Interviewer: What surface of this resolvase from Bacillota does the binder cover?

Designer: A helical patch with exposed leucines and threonines, plus neighbouring loops bearing a phenylalanine and polar side chains. The structures and binding effects we discuss are computed from modelled interfaces, not measured.

Interviewer: The target sequence is: MSSVKFGYMRVSTFDQNLDRQEQQLKEVGCEQIFYEKITGTKRDRPELNRMLEFLRPGDTVIVTDLTRLSCSTKDLLEITELIATKGAHLQSLKES

The starting binder, a 65-residue minibinder, is: SKEELLEKFRYFLKLAPKVFRMMMEHYREAANSGNGEEMRWWAEELSDFLKYNSEEIERMLKALQ

Predicted starting complex, target first:
């Protein structure tokens, strides 16, 4: 049984560092990267929800920094707990 | 339980400054590159951050009473 590394990127249409961020995730071995586009309003997280449906025990979710997952501290705690209940891990490349 | 709430509150207070610092780094990076639209985007994220964190701190403090 092999564990999978999933990348997740919450991006704005104005972000000039998307390629660098994507490359960082590929370099650490992310097999699939989910991209969440933020357009005008911040309501739906369909790509996050889809990624969470794929998670299995031992998998790892990787973001380049926590703001790419969410800028709401409440959301970060909830997402971290949900990942943990699935037996998976969250890793941030900038924060440890 | 009250112990669970205290643990969540402690972790919240540990995370919030880290999120704030990274948002400020993104804002500075946009400013250094002259990207006014990205600067505005992060300013809006910072505004939301302040609003939601204040509301959540208030909620958790009430629950701990």

How do they meet?

Designer: The binder's first helix runs across target L77, T73, C71 and T67. Its second reaches from target F14 to K74.

Interviewer: Binder K18 grazes target E95 and S96, and M22 rests on target D65 and T67, both from the first helix. Would K18I/M22N be an upgrade?

Designer: Yes, a predicted upgrade, and it becomes the current lead. I18 packs against target E95, while N22 hydrogen-bonds to it and touches K94. An amide may suit this charged edge better than methionine, though either mutation could be responsible.

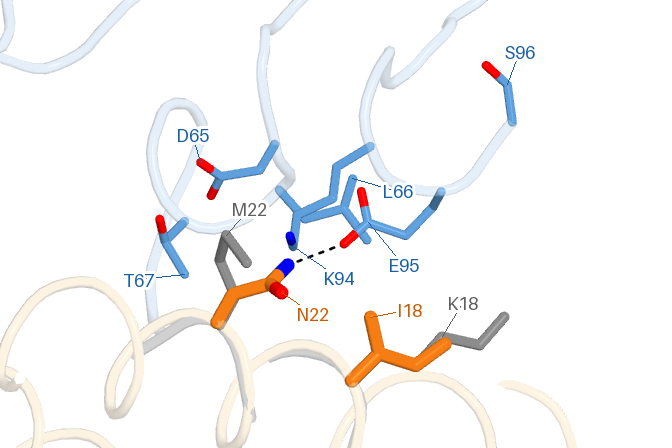
K18I/M22N near target D65, T67, K94 and E95, with old side chains gray, new ones orange and target residues blue. The close-ups each come from a single predicted structure, whose polar contacts are dashed; a bond that most other predictions lack is treated as absent in the text.

Interviewer: In the second helix, E37 touches target F14 and E44 has no lasting partner. Does E37V/E44Y weaken or strengthen the association?

Designer: It is predicted to weaken it, so the lead stays. V37 still touches target F14 and Y44 finds no partner. Binder W41 shifts from target S12 to F14, and binder E38 loses its hydrogen bonds to target S12 and D15, which may contribute.

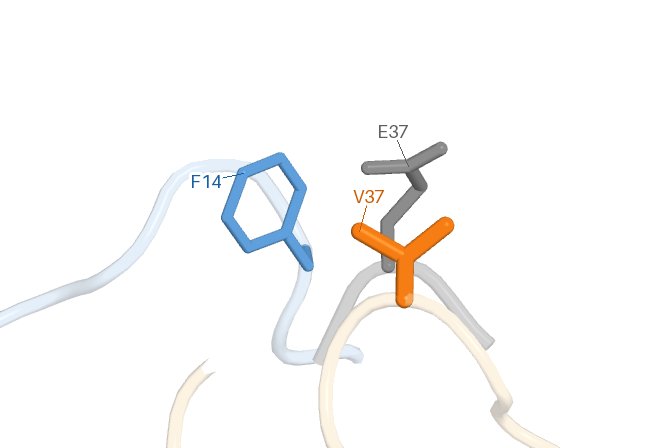
E37V beside target F14.

Interviewer: S33, late in the first helix, makes no regular contact. Predict the consequence of S33D.

Designer: Probably no change in engagement, so it isn't adopted. D33 hydrogen-bonds to target N17, but an exposed bond may offer little over bonding to water.

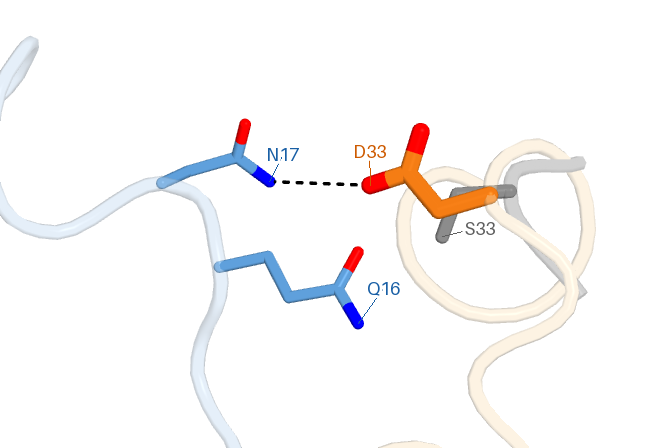
S33D near target Q16 and N17.

Interviewer: In the first helix, K8 forms a salt bridge with target E81, and H26 hydrogen-bonds to target D65 and T67. Your call on K8H/H26E: keep, cut or indifferent?

Designer: Cut; predicted binding is far worse, with no reliable placement of the binder. Histidine probably weakens the salt bridge, and glutamate would put negative charge beside target D65. Either could do the damage.

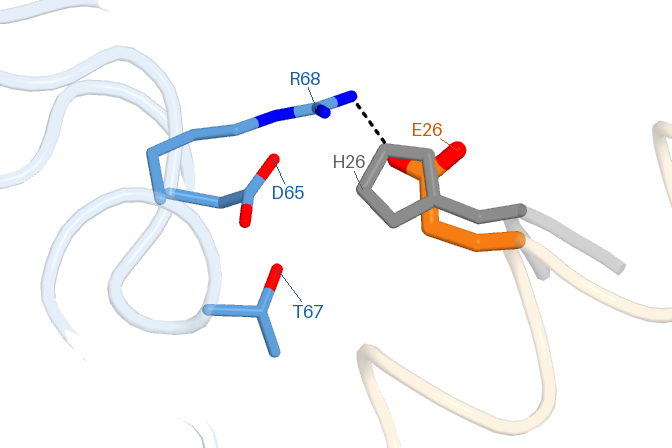
H26E near target D65, T67 and R68.

Interviewer: Back to the unpartnered E44. Would E44S be a gain or a loss?

Designer: Neither, by prediction, and we leave it. S44 also stays clear of the target. A salt bridge between binder E29 and target R20 disappears at no evident cost.

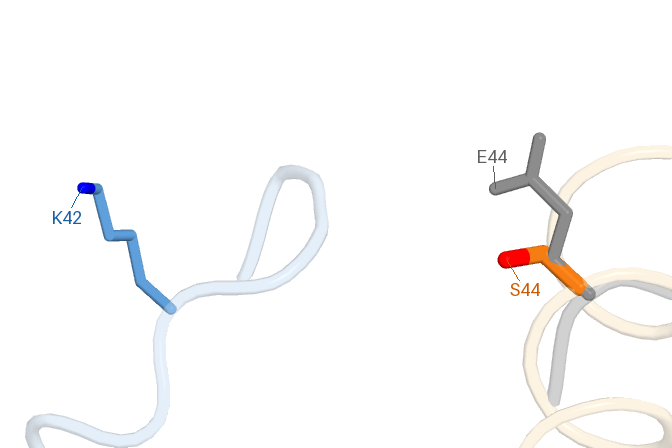
E44S near target K42.

Interviewer: D48, in the second helix, pairs with target K42. Suppose someone swapped in D48N. An upgrade?

Designer: No, the prediction is more of a wash, so D48 stays. Neutral asparagine loses the salt bridge, suggesting that this pairing contributes little.

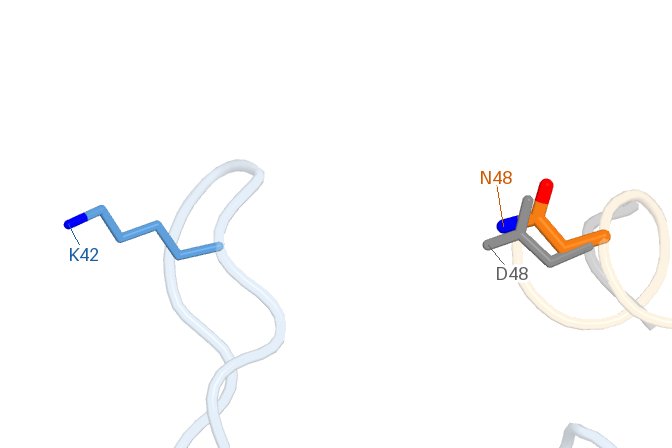
D48N near target K42.

Interviewer: E37 lies against target F14. Does E37K weaken or strengthen the association?

Designer: It is expected to do neither, and the lead stands. Lysine touches F14 too, so the contact probably uses the side chain's carbon stem, whatever the charge at its tip.

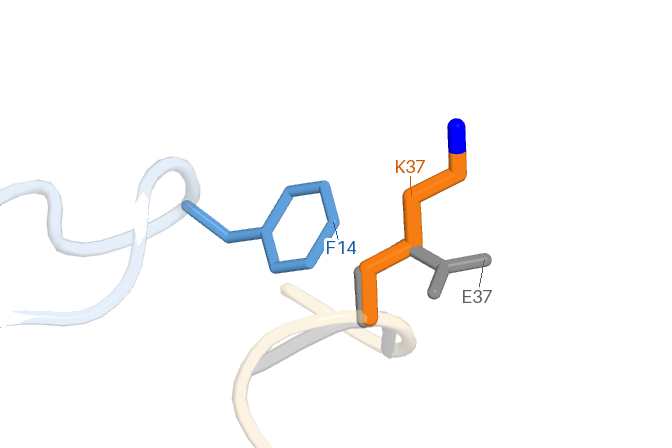
E37K beside target F14.

Interviewer: Y11, in the first helix, covers target L77. In the second, E38 hydrogen-bonds to target S12 and the D15 backbone, despite D15's like charge, and N53 bonds to target T73. Predict the consequence of Y11H/E38Q/N53I.

Designer: Probably far weaker engagement, so it is dropped. No trustworthy bound arrangement emerges. Histidine offers a smaller, more polar cover for leucine, and isoleucine's side chain cannot hydrogen-bond, but the blame can't be apportioned.

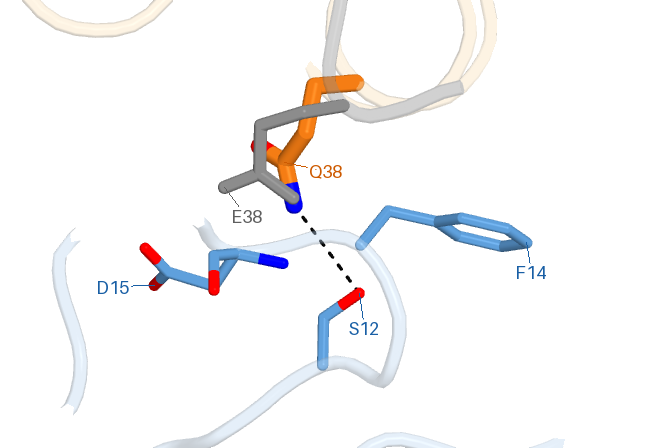
E38Q near target S12, F14 and D15.

Interviewer: Also in the second helix, E45 forms salt bridges with target R10 and K42 and touches C71, while E56 lies against target K74. Keep or cut E45D/E56Q?

Designer: Cut; modelled binding worsens. The shorter D45 retains target R10 and C71 but loses K42, and Q56 lets go of K74. Reduced attraction to those lysines may explain it.

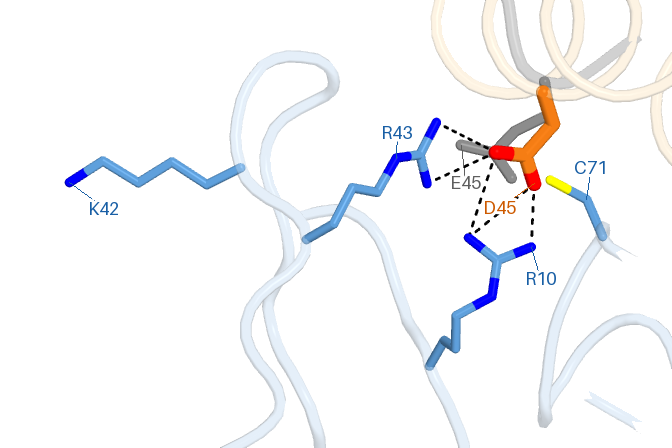
E45D near target R10, K42, R43 and C71.

Interviewer: With binder K8 paired to target E81, E45 to R10 and K42, and E56 against K74, would K8T/E45D/E56K be a gain or a loss?

Designer: A large predicted loss, leaving the lead unchanged and no dependable structure to inspect. Threonine cannot form the salt bridge, and K56 would face another lysine, so mismatched charges are a plausible cause.

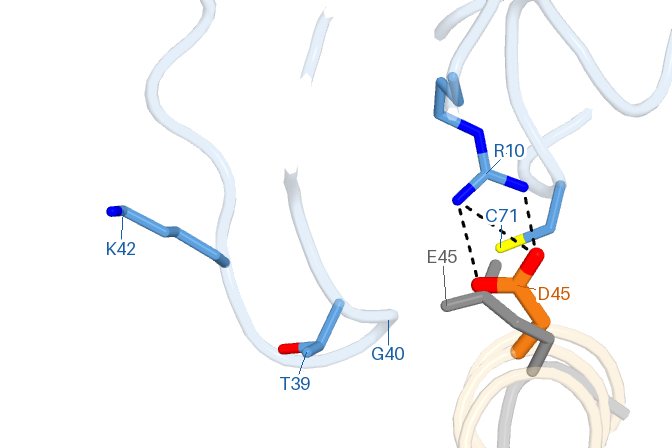
E45D near target R10, T39, G40, K42 and C71.

Interviewer: In the first helix, L15 sits on target T73 and L77, and N22 meets target K94 and E95. Would L15Y/N22Q be an upgrade?

Designer: No, a computed wash, so neither is kept. Y15 touches target L66 and L77, and Q22 moves to target D65, giving up the E95 bond. Binder A16 gains target T73 while F12 loses L77. The exchanges may simply balance.

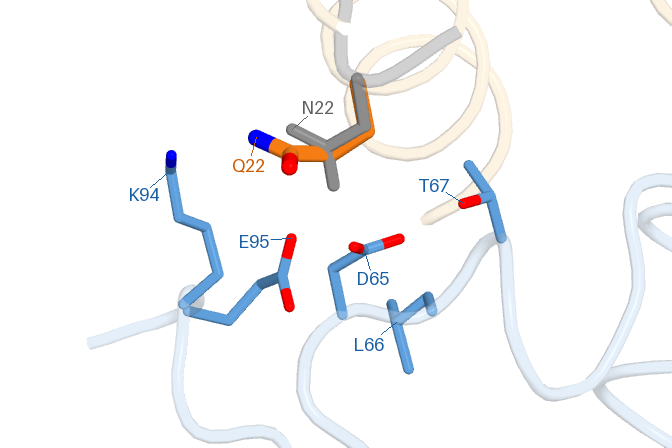
N22Q near target D65, T67, K94 and E95.

Interviewer: Y52, in the second helix, only brushes target R43, and E56 touches target K74. Does Y52F/E56D weaken or strengthen the association?

Designer: Neither, in the prediction, and the lead holds. F52 has no lasting contact, and D56 still reaches target K74, although binder R59 now brings a like charge nearby. A shorter acid seems adequate here.

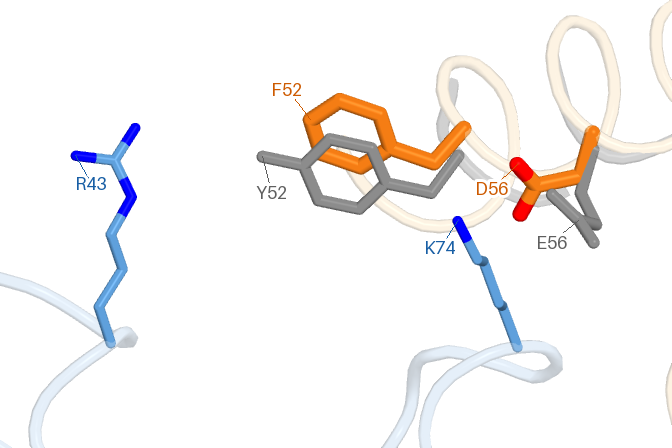
Y52F/E56D near target R43 and K74.

Interviewer: E37 touches target F14, E38 bonds to target S12 and D15, and F49, further along that helix, skims target C71 and T73. Predict the consequence of E37M/E38R/F49W.

Designer: Probably weaker engagement, so we discard it. M37 keeps target F14 and W49 hydrogen-bonds to target T73. But R38 hardly reaches the loop, despite a charge that should suit target D15, and binder N35 loses its bond to the F14 backbone. A poorer fit against that loop may be the cause.

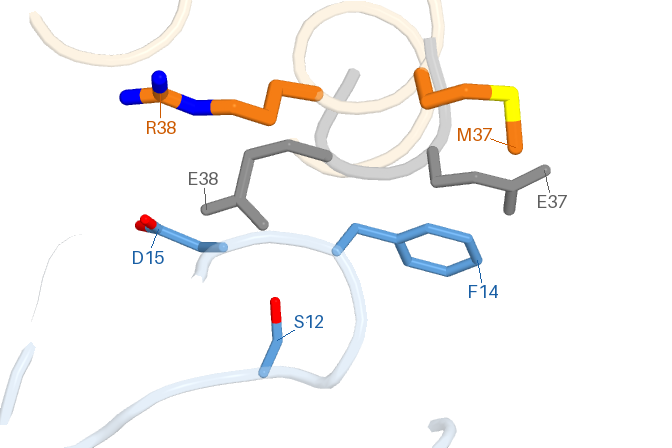
E37M/E38R near target S12, F14 and D15.

Interviewer: W41, in the second helix, rests on target S12 and I38. Your call on W41Y?

Designer: Keep; predicted binding improves greatly, making this the current lead. Y41 packs against target F14 and I38, and binder W42 gains target C71. The smaller ring may fit those hydrophobic side chains better. Meanwhile, binder E38 loses its bonds to target S12 and D15, and E45 its bridge to target R10, so those look dispensable here. Contacts alone don't explain the size of the gain.

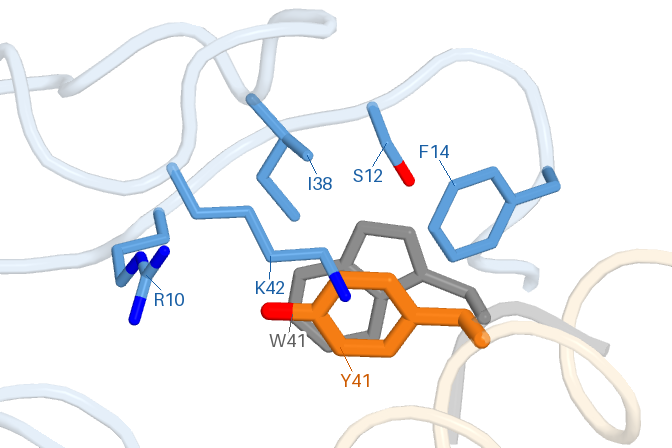
W41Y near target R10, S12, F14, I38 and K42.

Interviewer: Binder E45 now pairs only with target K42, and Y52 has no regular partner. Would E45K/Y52W be a gain or a loss?

Designer: Neither is predicted, so we keep the Y41 design. K45 touches target C71, and W52 touches target C71 and S72. The new packing may offset the lost salt bridge, or neither may matter much.

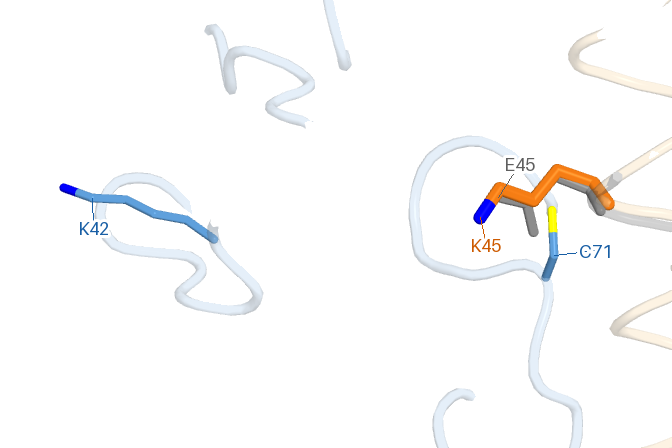
E45K near target K42 and C71.

Interviewer: In this lead, binder K8 just grazes target L77 and E81, V19 in the first helix touches target C71, and N53 bonds to target T73. Would K8R/V19L/N53D be an upgrade?

Designer: Yes, a predicted upgrade, and all are carried forward. R8 lies on target L77 and forms a salt bridge with E81. L19 reaches target L66, T67, C71, T73 and L76, apparently filling space that valine leaves empty. D53 bonds to both the side chain and backbone of target T73, which binder A16 now touches too. Each could help, but none is tested alone.

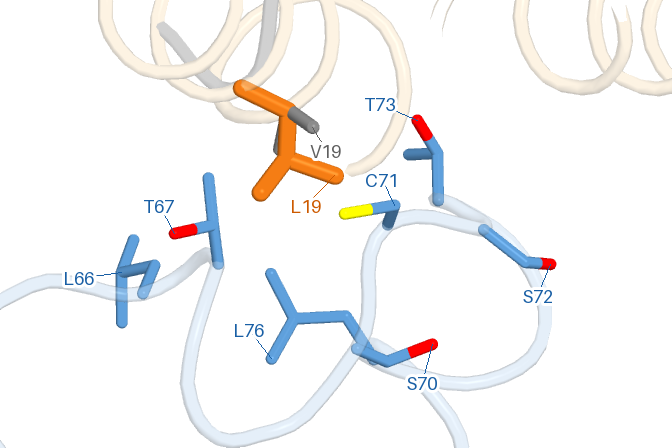
V19L among target L66, T67, C71, T73 and L76.

Interviewer: Which design comes out best overall?

Designer: That last one, K8R/K18I/V19L/M22N/W41Y/N53D relative to the start. It has a confidently modelled interface and far better predicted binding.

Its sequence is: SKEELLERFRYFLKLAPILFRNMMEHYREAANSGNGEEMRYWAEELSDFLKYDSEEIERMLKALQ

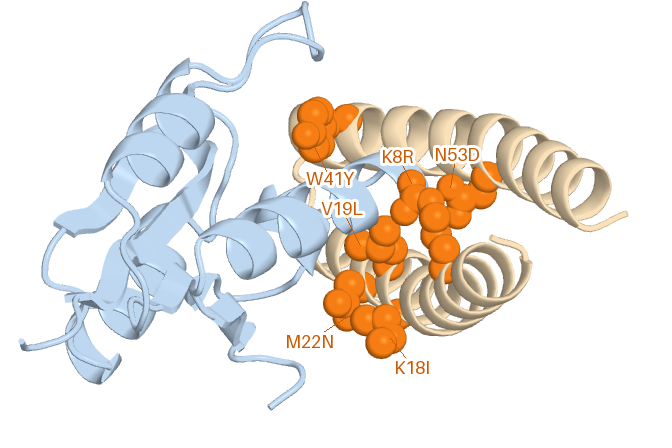
The final complex, with the target pale blue, the binder pale orange and side chains that differ from the start as orange spheres.

Interviewer: So what does this target want from a binder?

Designer: The predictions favor a hydrophobic face, binder Y11, F12, L15 and L19, over the target patch from L66 to L77. They also favor tyrosine over tryptophan at binder 41, against target F14 and I38, the clearest individual gain.

Around that core, the favored design has matched polar partners: binder R8 for target E81, N22 for E95, H26 for D65 and T67, D53 for T73, and an acid at 56 for K74. Evidence for these comes from combined mutations, so it is less certain.

Binder positions 33, 37, 44 and 48 tolerate the single polar swaps tried, without predicted benefit. The predictions argue against combinations that remove the positive charge at 8, set like charges beside target D65 or K74, or strip away both the tyrosine over L77 and the hydrogen bond to T73.